# A minibinder against a putative quinol monooxygenase

The target is a putative quinol monooxygenase from Anaerotignum. Its binding site combines a helical surface with neighbouring loops and strands.

Target sequence: MVVLIAKNTVKEGLQQEFLKLAKEMTVKTRQEKGCISYDLASDQSDAQVFYFIEKYQDEKAVEFHRATEYFRTLVPQIGALRVKPSEVSTCTVVE

The starting minibinder, 91 residues long: SDEEIIKQLMSDLTPEERKIVEKYIDKVDPEGIIVMALMFASNYNSFKPIKKEKDGDEVIVDYQYKTKKGKKRIVRISEKLFKSYINGMAV

Binder helices 2 and 3 lie against the target's helical stretch from Val75 to Leu81. Binder helix 4 meets target Pro85 and Ser86, and the C-terminal tail reaches toward target Phe52.

Every structure and outcome here comes from computation, with nothing measured at the bench. Each design is made from, and compared with, the working design, meaning the best one so far.

## Helix 2 and the following loop

Y24K, in helix 2, gives a far poorer predicted binder. Binder Tyr24 hydrogen-bonds to target Gln77 and rests against Gln77 and Leu81, whereas the lysine variant has no reliable placement on the target. A flexible, charged chain probably cannot replace a ring that offers both a broad surface and a hydroxyl.

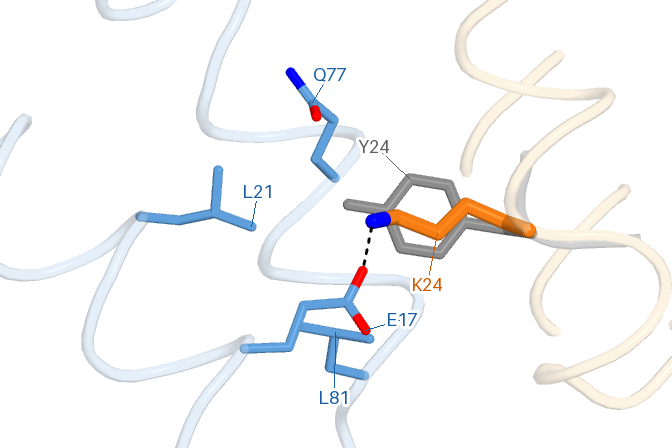
Y24K, with the old side chain in gray, the new one in orange, and target Glu17, Leu21, Gln77 and Leu81 in blue. Only one of the repeated predictions is pictured each time, with dashes for its possible hydrogen bonds; the text goes by what most predictions agree on, which may be fewer bonds.

D29Y, in the loop after helix 2, is expected to hurt. Binder Asp29 forms a salt bridge with target Lys11, while tyrosine finds no lasting partner. Losing the charge pair is the likely cost.

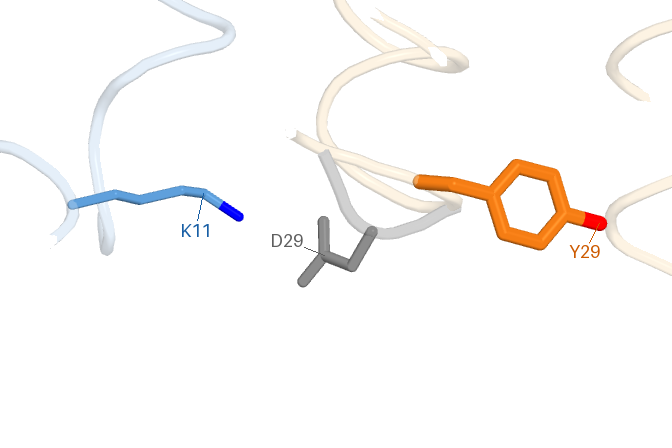
D29Y beside target Lys11.

Back in helix 2, I20F is expected to hurt badly. Binder Ile20 sits against target Gln77, and with phenylalanine the complex becomes uncertain. The ring may be too bulky for this spot.

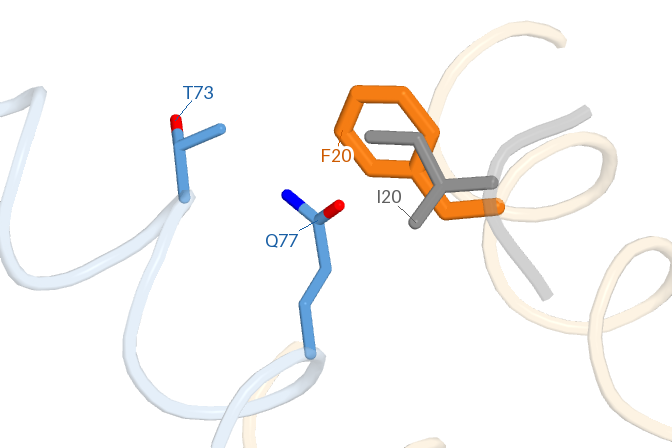
I20F with target Thr73 and Gln77.

I20E/Y24W also makes a much poorer predicted binder. Both original residues touch target Gln77, and the variant has no convincing bound arrangement. Glutamate puts charge into a nonpolar contact, and tryptophan enlarges the ring while dropping the hydroxyl. Either could be responsible.

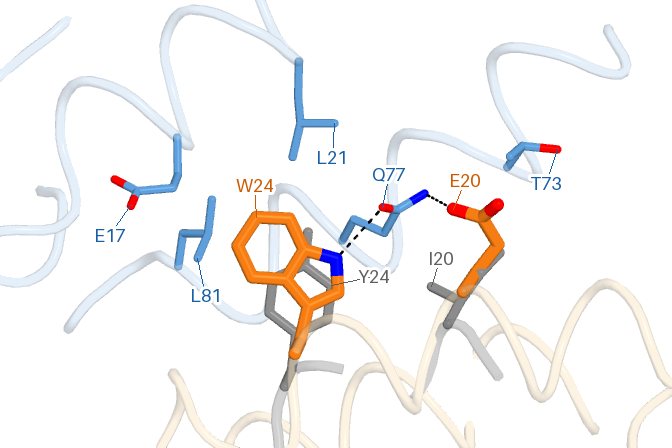
I20E/Y24W among target Glu17, Leu21, Thr73, Gln77 and Leu81.

## The C-terminal end and the helical face

Pairing helix 2 and tail mutations in I20F/V91F is expected to hurt greatly. Binder Val91 normally nestles against target Met25, Phe52 and Val75 and makes a backbone hydrogen bond to His65. The variant cannot be placed with confidence, but I20F alone has that effect, so we learn little about Phe91.

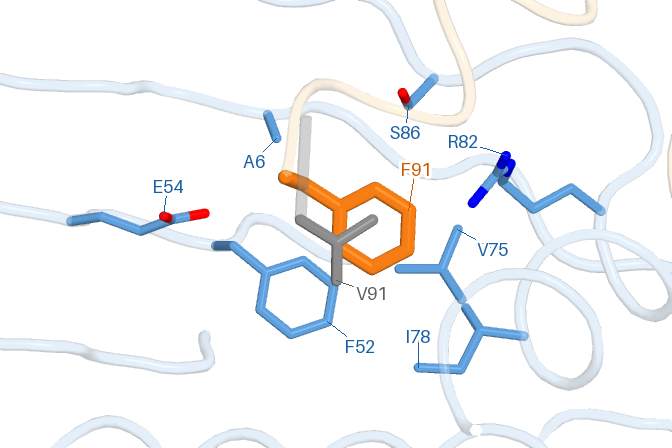
V91F near target Phe52, Glu54, Val75 and Ile78.

With Y24E/M36G, the design is a far poorer predicted binder. Binder Met36, in helix 3, spans target Pro76, Gln77 and Ala80, next to the patch that binder Tyr24 covers. No dependable complex emerges. Both mutations remove packing surface, and glycine may loosen the helix, but their shares cannot be separated.

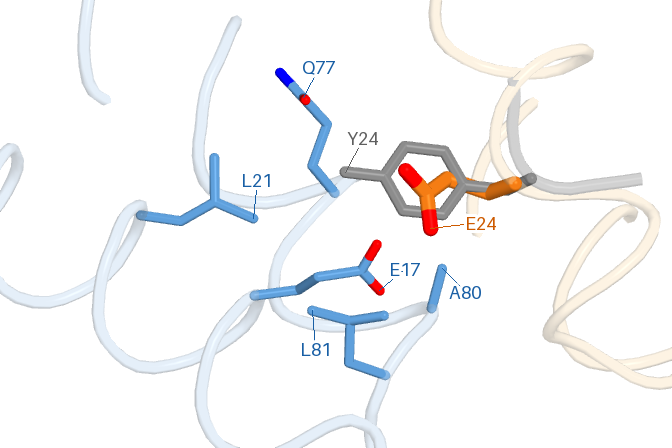
Y24E, overlaid on the earlier design's pose, with target Glu17, Leu21, Gln77, Ala80 and Leu81.

V91T, at the tip of the tail, leaves predicted binding about the same. Threonine keeps the contacts with target Phe52 and His65, loses those with Met25 and Val75, and adds a backbone hydrogen bond to Tyr38. Elsewhere, the salt bridge from binder Lys27 to target Glu17 disappears. Threonine's valine-like shape may explain the tolerance. The working design retains valine.

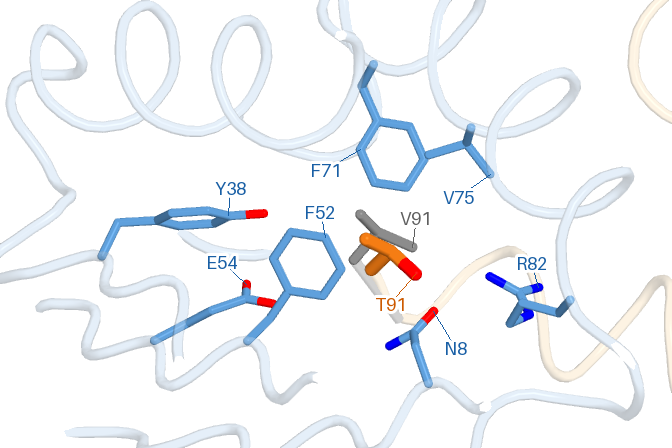
V91T with target Tyr38, Phe52 and Val75 among its neighbours.

V28N/M36Q is expected to hurt severely. Binder Val28, in the loop, and Met36, in helix 3, both lean on target Ala80, and their replacement leaves the binding mode unresolved. Polar amides plausibly suit alanine's methyl group poorly, though neither mutation is tested alone.

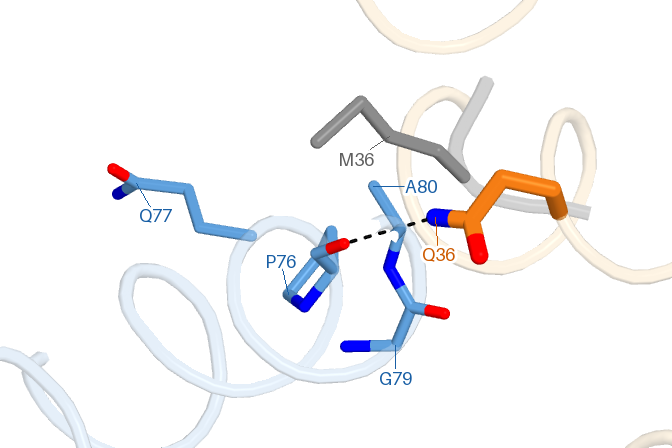
M36Q facing target Pro76, Gln77, Gly79 and Ala80.

In helix 4, N87A makes little predicted difference and is not kept. Binder Asn87 touches target Pro85 and has a backbone hydrogen bond to Ser86, while alanine holds no consistent contact. These interactions appear dispensable, so a visible contact need not be an important one.

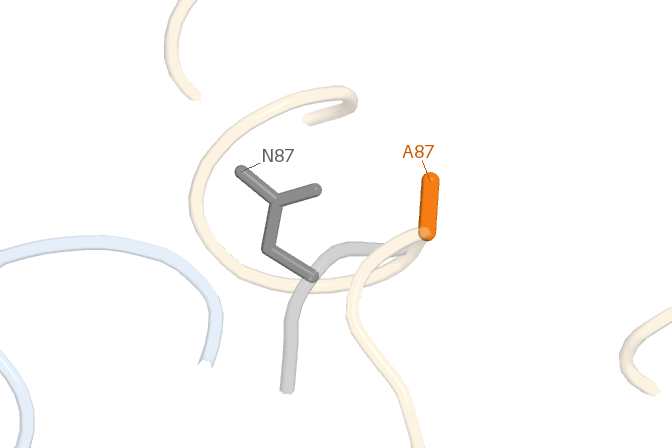
N87A, with the old binder overlaid on the new pose and no target residue near enough to draw.

F40A, in helix 3, yields a much poorer predicted binder. Binder Phe40 lies against target Pro76, and the alanine variant has no trustworthy position on the target. Aromatic rings often pair well with proline, and a methyl group is probably too small to substitute.

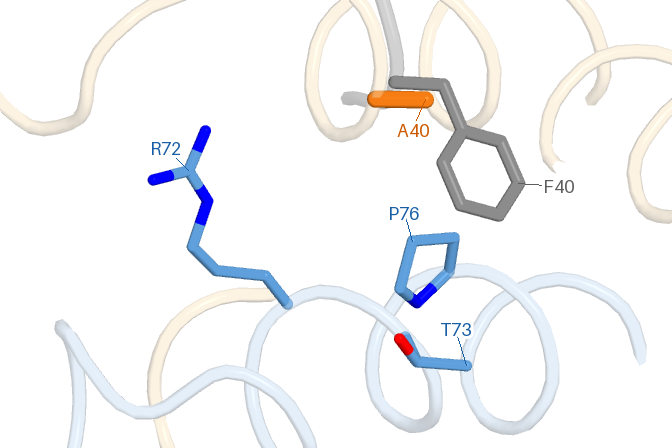
F40A opposite target Arg72, Thr73 and Pro76.

The tail mutation M89R is expected to help, and it enters the working design. Binder Met89 rests on target Phe71 and makes a backbone hydrogen bond to Arg66, whereas arginine only grazes Arg66, Phe71 and Val75. Binder Asn43 now contacts target Arg72 and hydrogen-bonds to its backbone, while the backbone bonds from binder Asn87 to target Ser86 and binder Val91 to target His65 vanish. Arginine's own contacts do not explain the gain, which may be indirect.

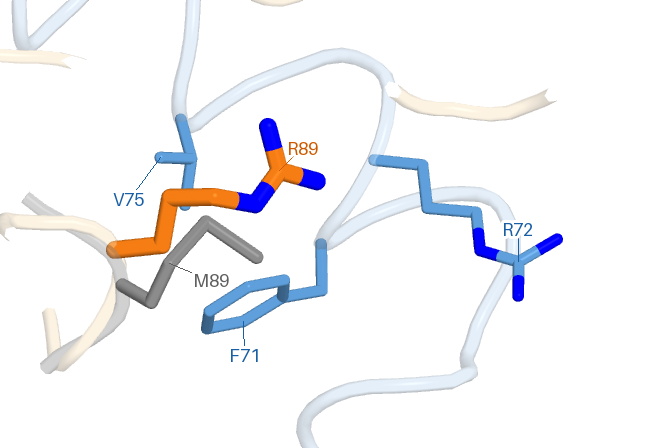
M89R alongside target Phe71, Arg72 and Val75.

## Helix 3 and its surroundings

Added to the Arg89 design, Y24F/M36S is expected to hurt greatly. Here binder Tyr24 hydrogen-bonds to target Glu17 and Gln77 and also touches Leu81, while binder Met36 still covers target Pro76, Gln77 and Ala80. The variant does not dock convincingly. The missing hydroxyl, the shortened side chain at position 36, or both may be the cause.

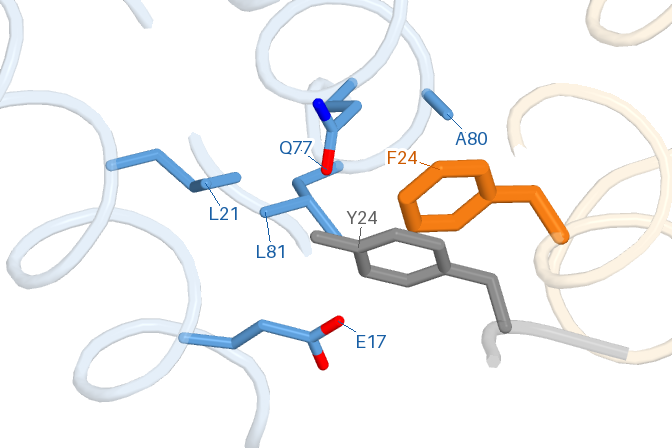
Y24F with target Glu17, Leu21, Gln77, Ala80 and Leu81.

M36Y produces a far poorer predicted binder. Methionine's fit across target Pro76, Gln77 and Ala80 gives way to an uncertain complex. This design isolates position 36, and suggests that a flexible nonpolar chain follows the target helix better than a rigid ring does.

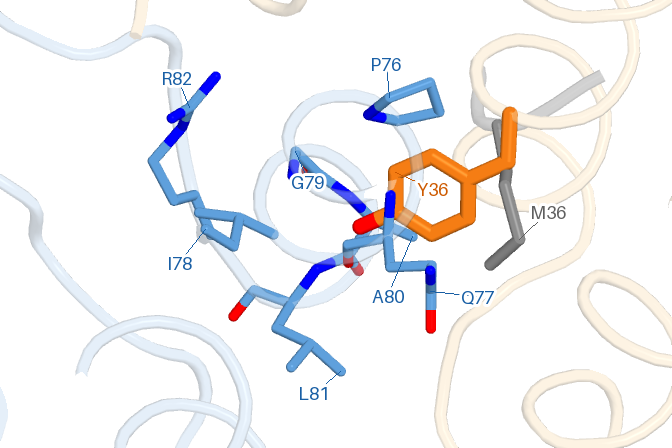
M36Y, overlaid on the earlier design's pose, with target Pro76 through Arg82.

F40V, too, is expected to hurt badly. In the working design, binder Phe40 contacts target Thr73 and Pro76, but with valine no reliable arrangement appears. Together with the alanine result, this suggests that being nonpolar is not enough, and that the ring's reach or flat face matters.

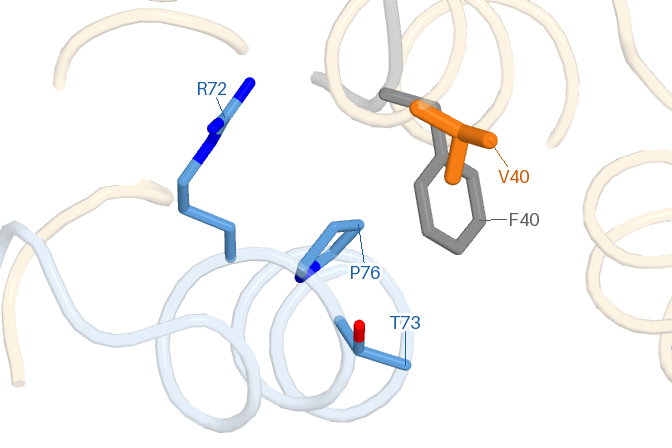
F40V near target Arg72, Thr73 and Pro76.

Y44P/S84N gives a better predicted binder, and both mutations are carried forward. Binder position 44, in the loop after helix 3, has no persistent target contact as tyrosine or proline. Position 84, in helix 4, touches target Pro85 as either serine or asparagine. Binder Asn43 loses its interactions with target Arg72, so the contacts leave the gain unexplained. Proline might stiffen the loop, but neither mutation can be credited alone.

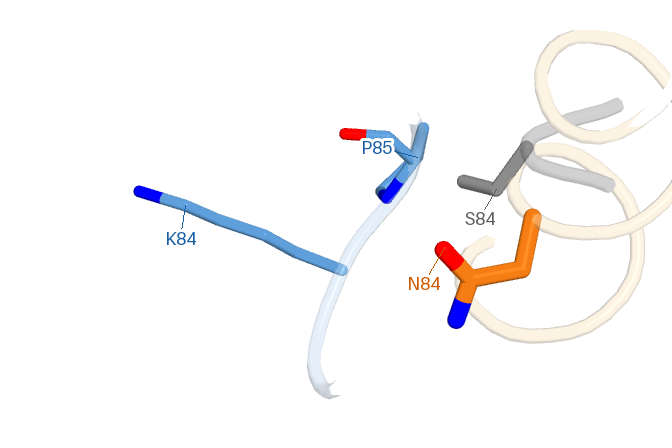
S84N beside target Lys84 and Pro85.

V35L, in helix 3, is expected to help and joins the working design. Binder Val35 makes no stable contact with the target, whereas leucine reaches target Gly79. Glycine has no side chain, so the longer leucine can plausibly settle against exposed backbone and extend the patch formed by binder Met36.

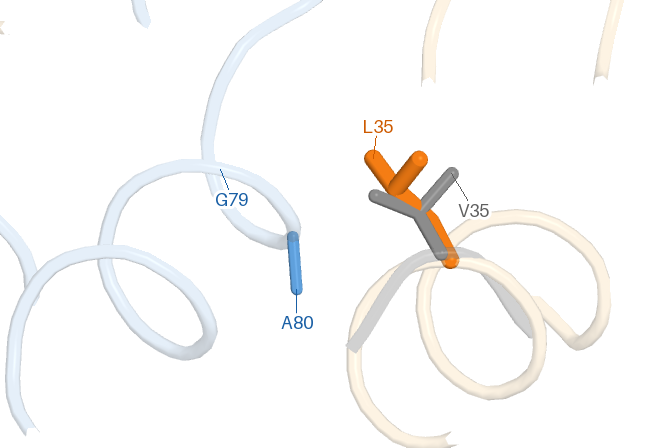
V35L with target Gly79 and Ala80.

## The whole interface

The best design overall carries V35L/Y44P/S84N/M89R. It is a far better predicted binder than the start, and its interface is modelled with confidence.

Final sequence: SDEEIIKQLMSDLTPEERKIVEKYIDKVDPEGIILMALMFASNPNSFKPIKKEKDGDEVIVDYQYKTKKGKKRIVRISEKLFKNYINGRAV

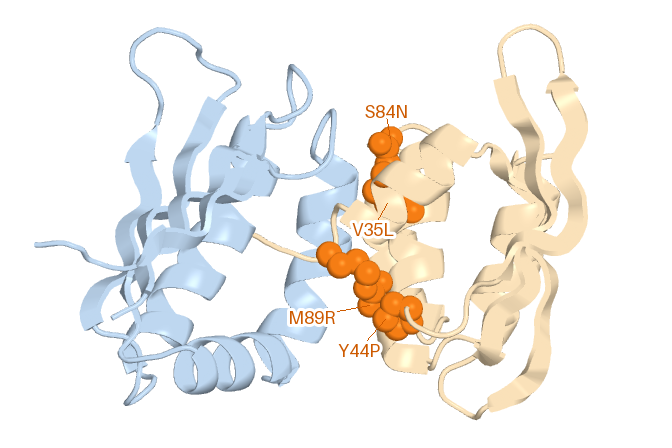
The final complex, with the target in pale blue, the binder in pale orange and side chains that differ from the start as orange spheres.

The predictions favor close, largely nonpolar coverage of the target helix from Pro76 to Leu81. On binder helix 2, that means an aliphatic Ile20 and a hydrogen-bonding aromatic Tyr24 against target Gln77. On helix 3, it means a leucine at 35 that reaches target Gly79, a flexible Met36 across Pro76, Gln77 and Ala80, and an aromatic Phe40 on Pro76. Nearby, an acidic residue at binder position 29 is favored opposite target Lys11.

The C-terminal end appears more forgiving. In the final model, binder Gly88 and Ala90 make backbone hydrogen bonds to target Arg82, and binder Val91 lies against target Phe52, Val75 and Ile78. A small branched residue suits binder position 91, and alanine is tolerated at 87. Arg89 and the Pro44/Asn84 pair are favored without a clear explanation from their contacts.

The predictions argue against placing lysine at binder position 24, removing the charge at 29, introducing bulky rings at 20 or 36, or shrinking Phe40. They also disfavor paired mutations that make the face covering the target helix smaller or more polar.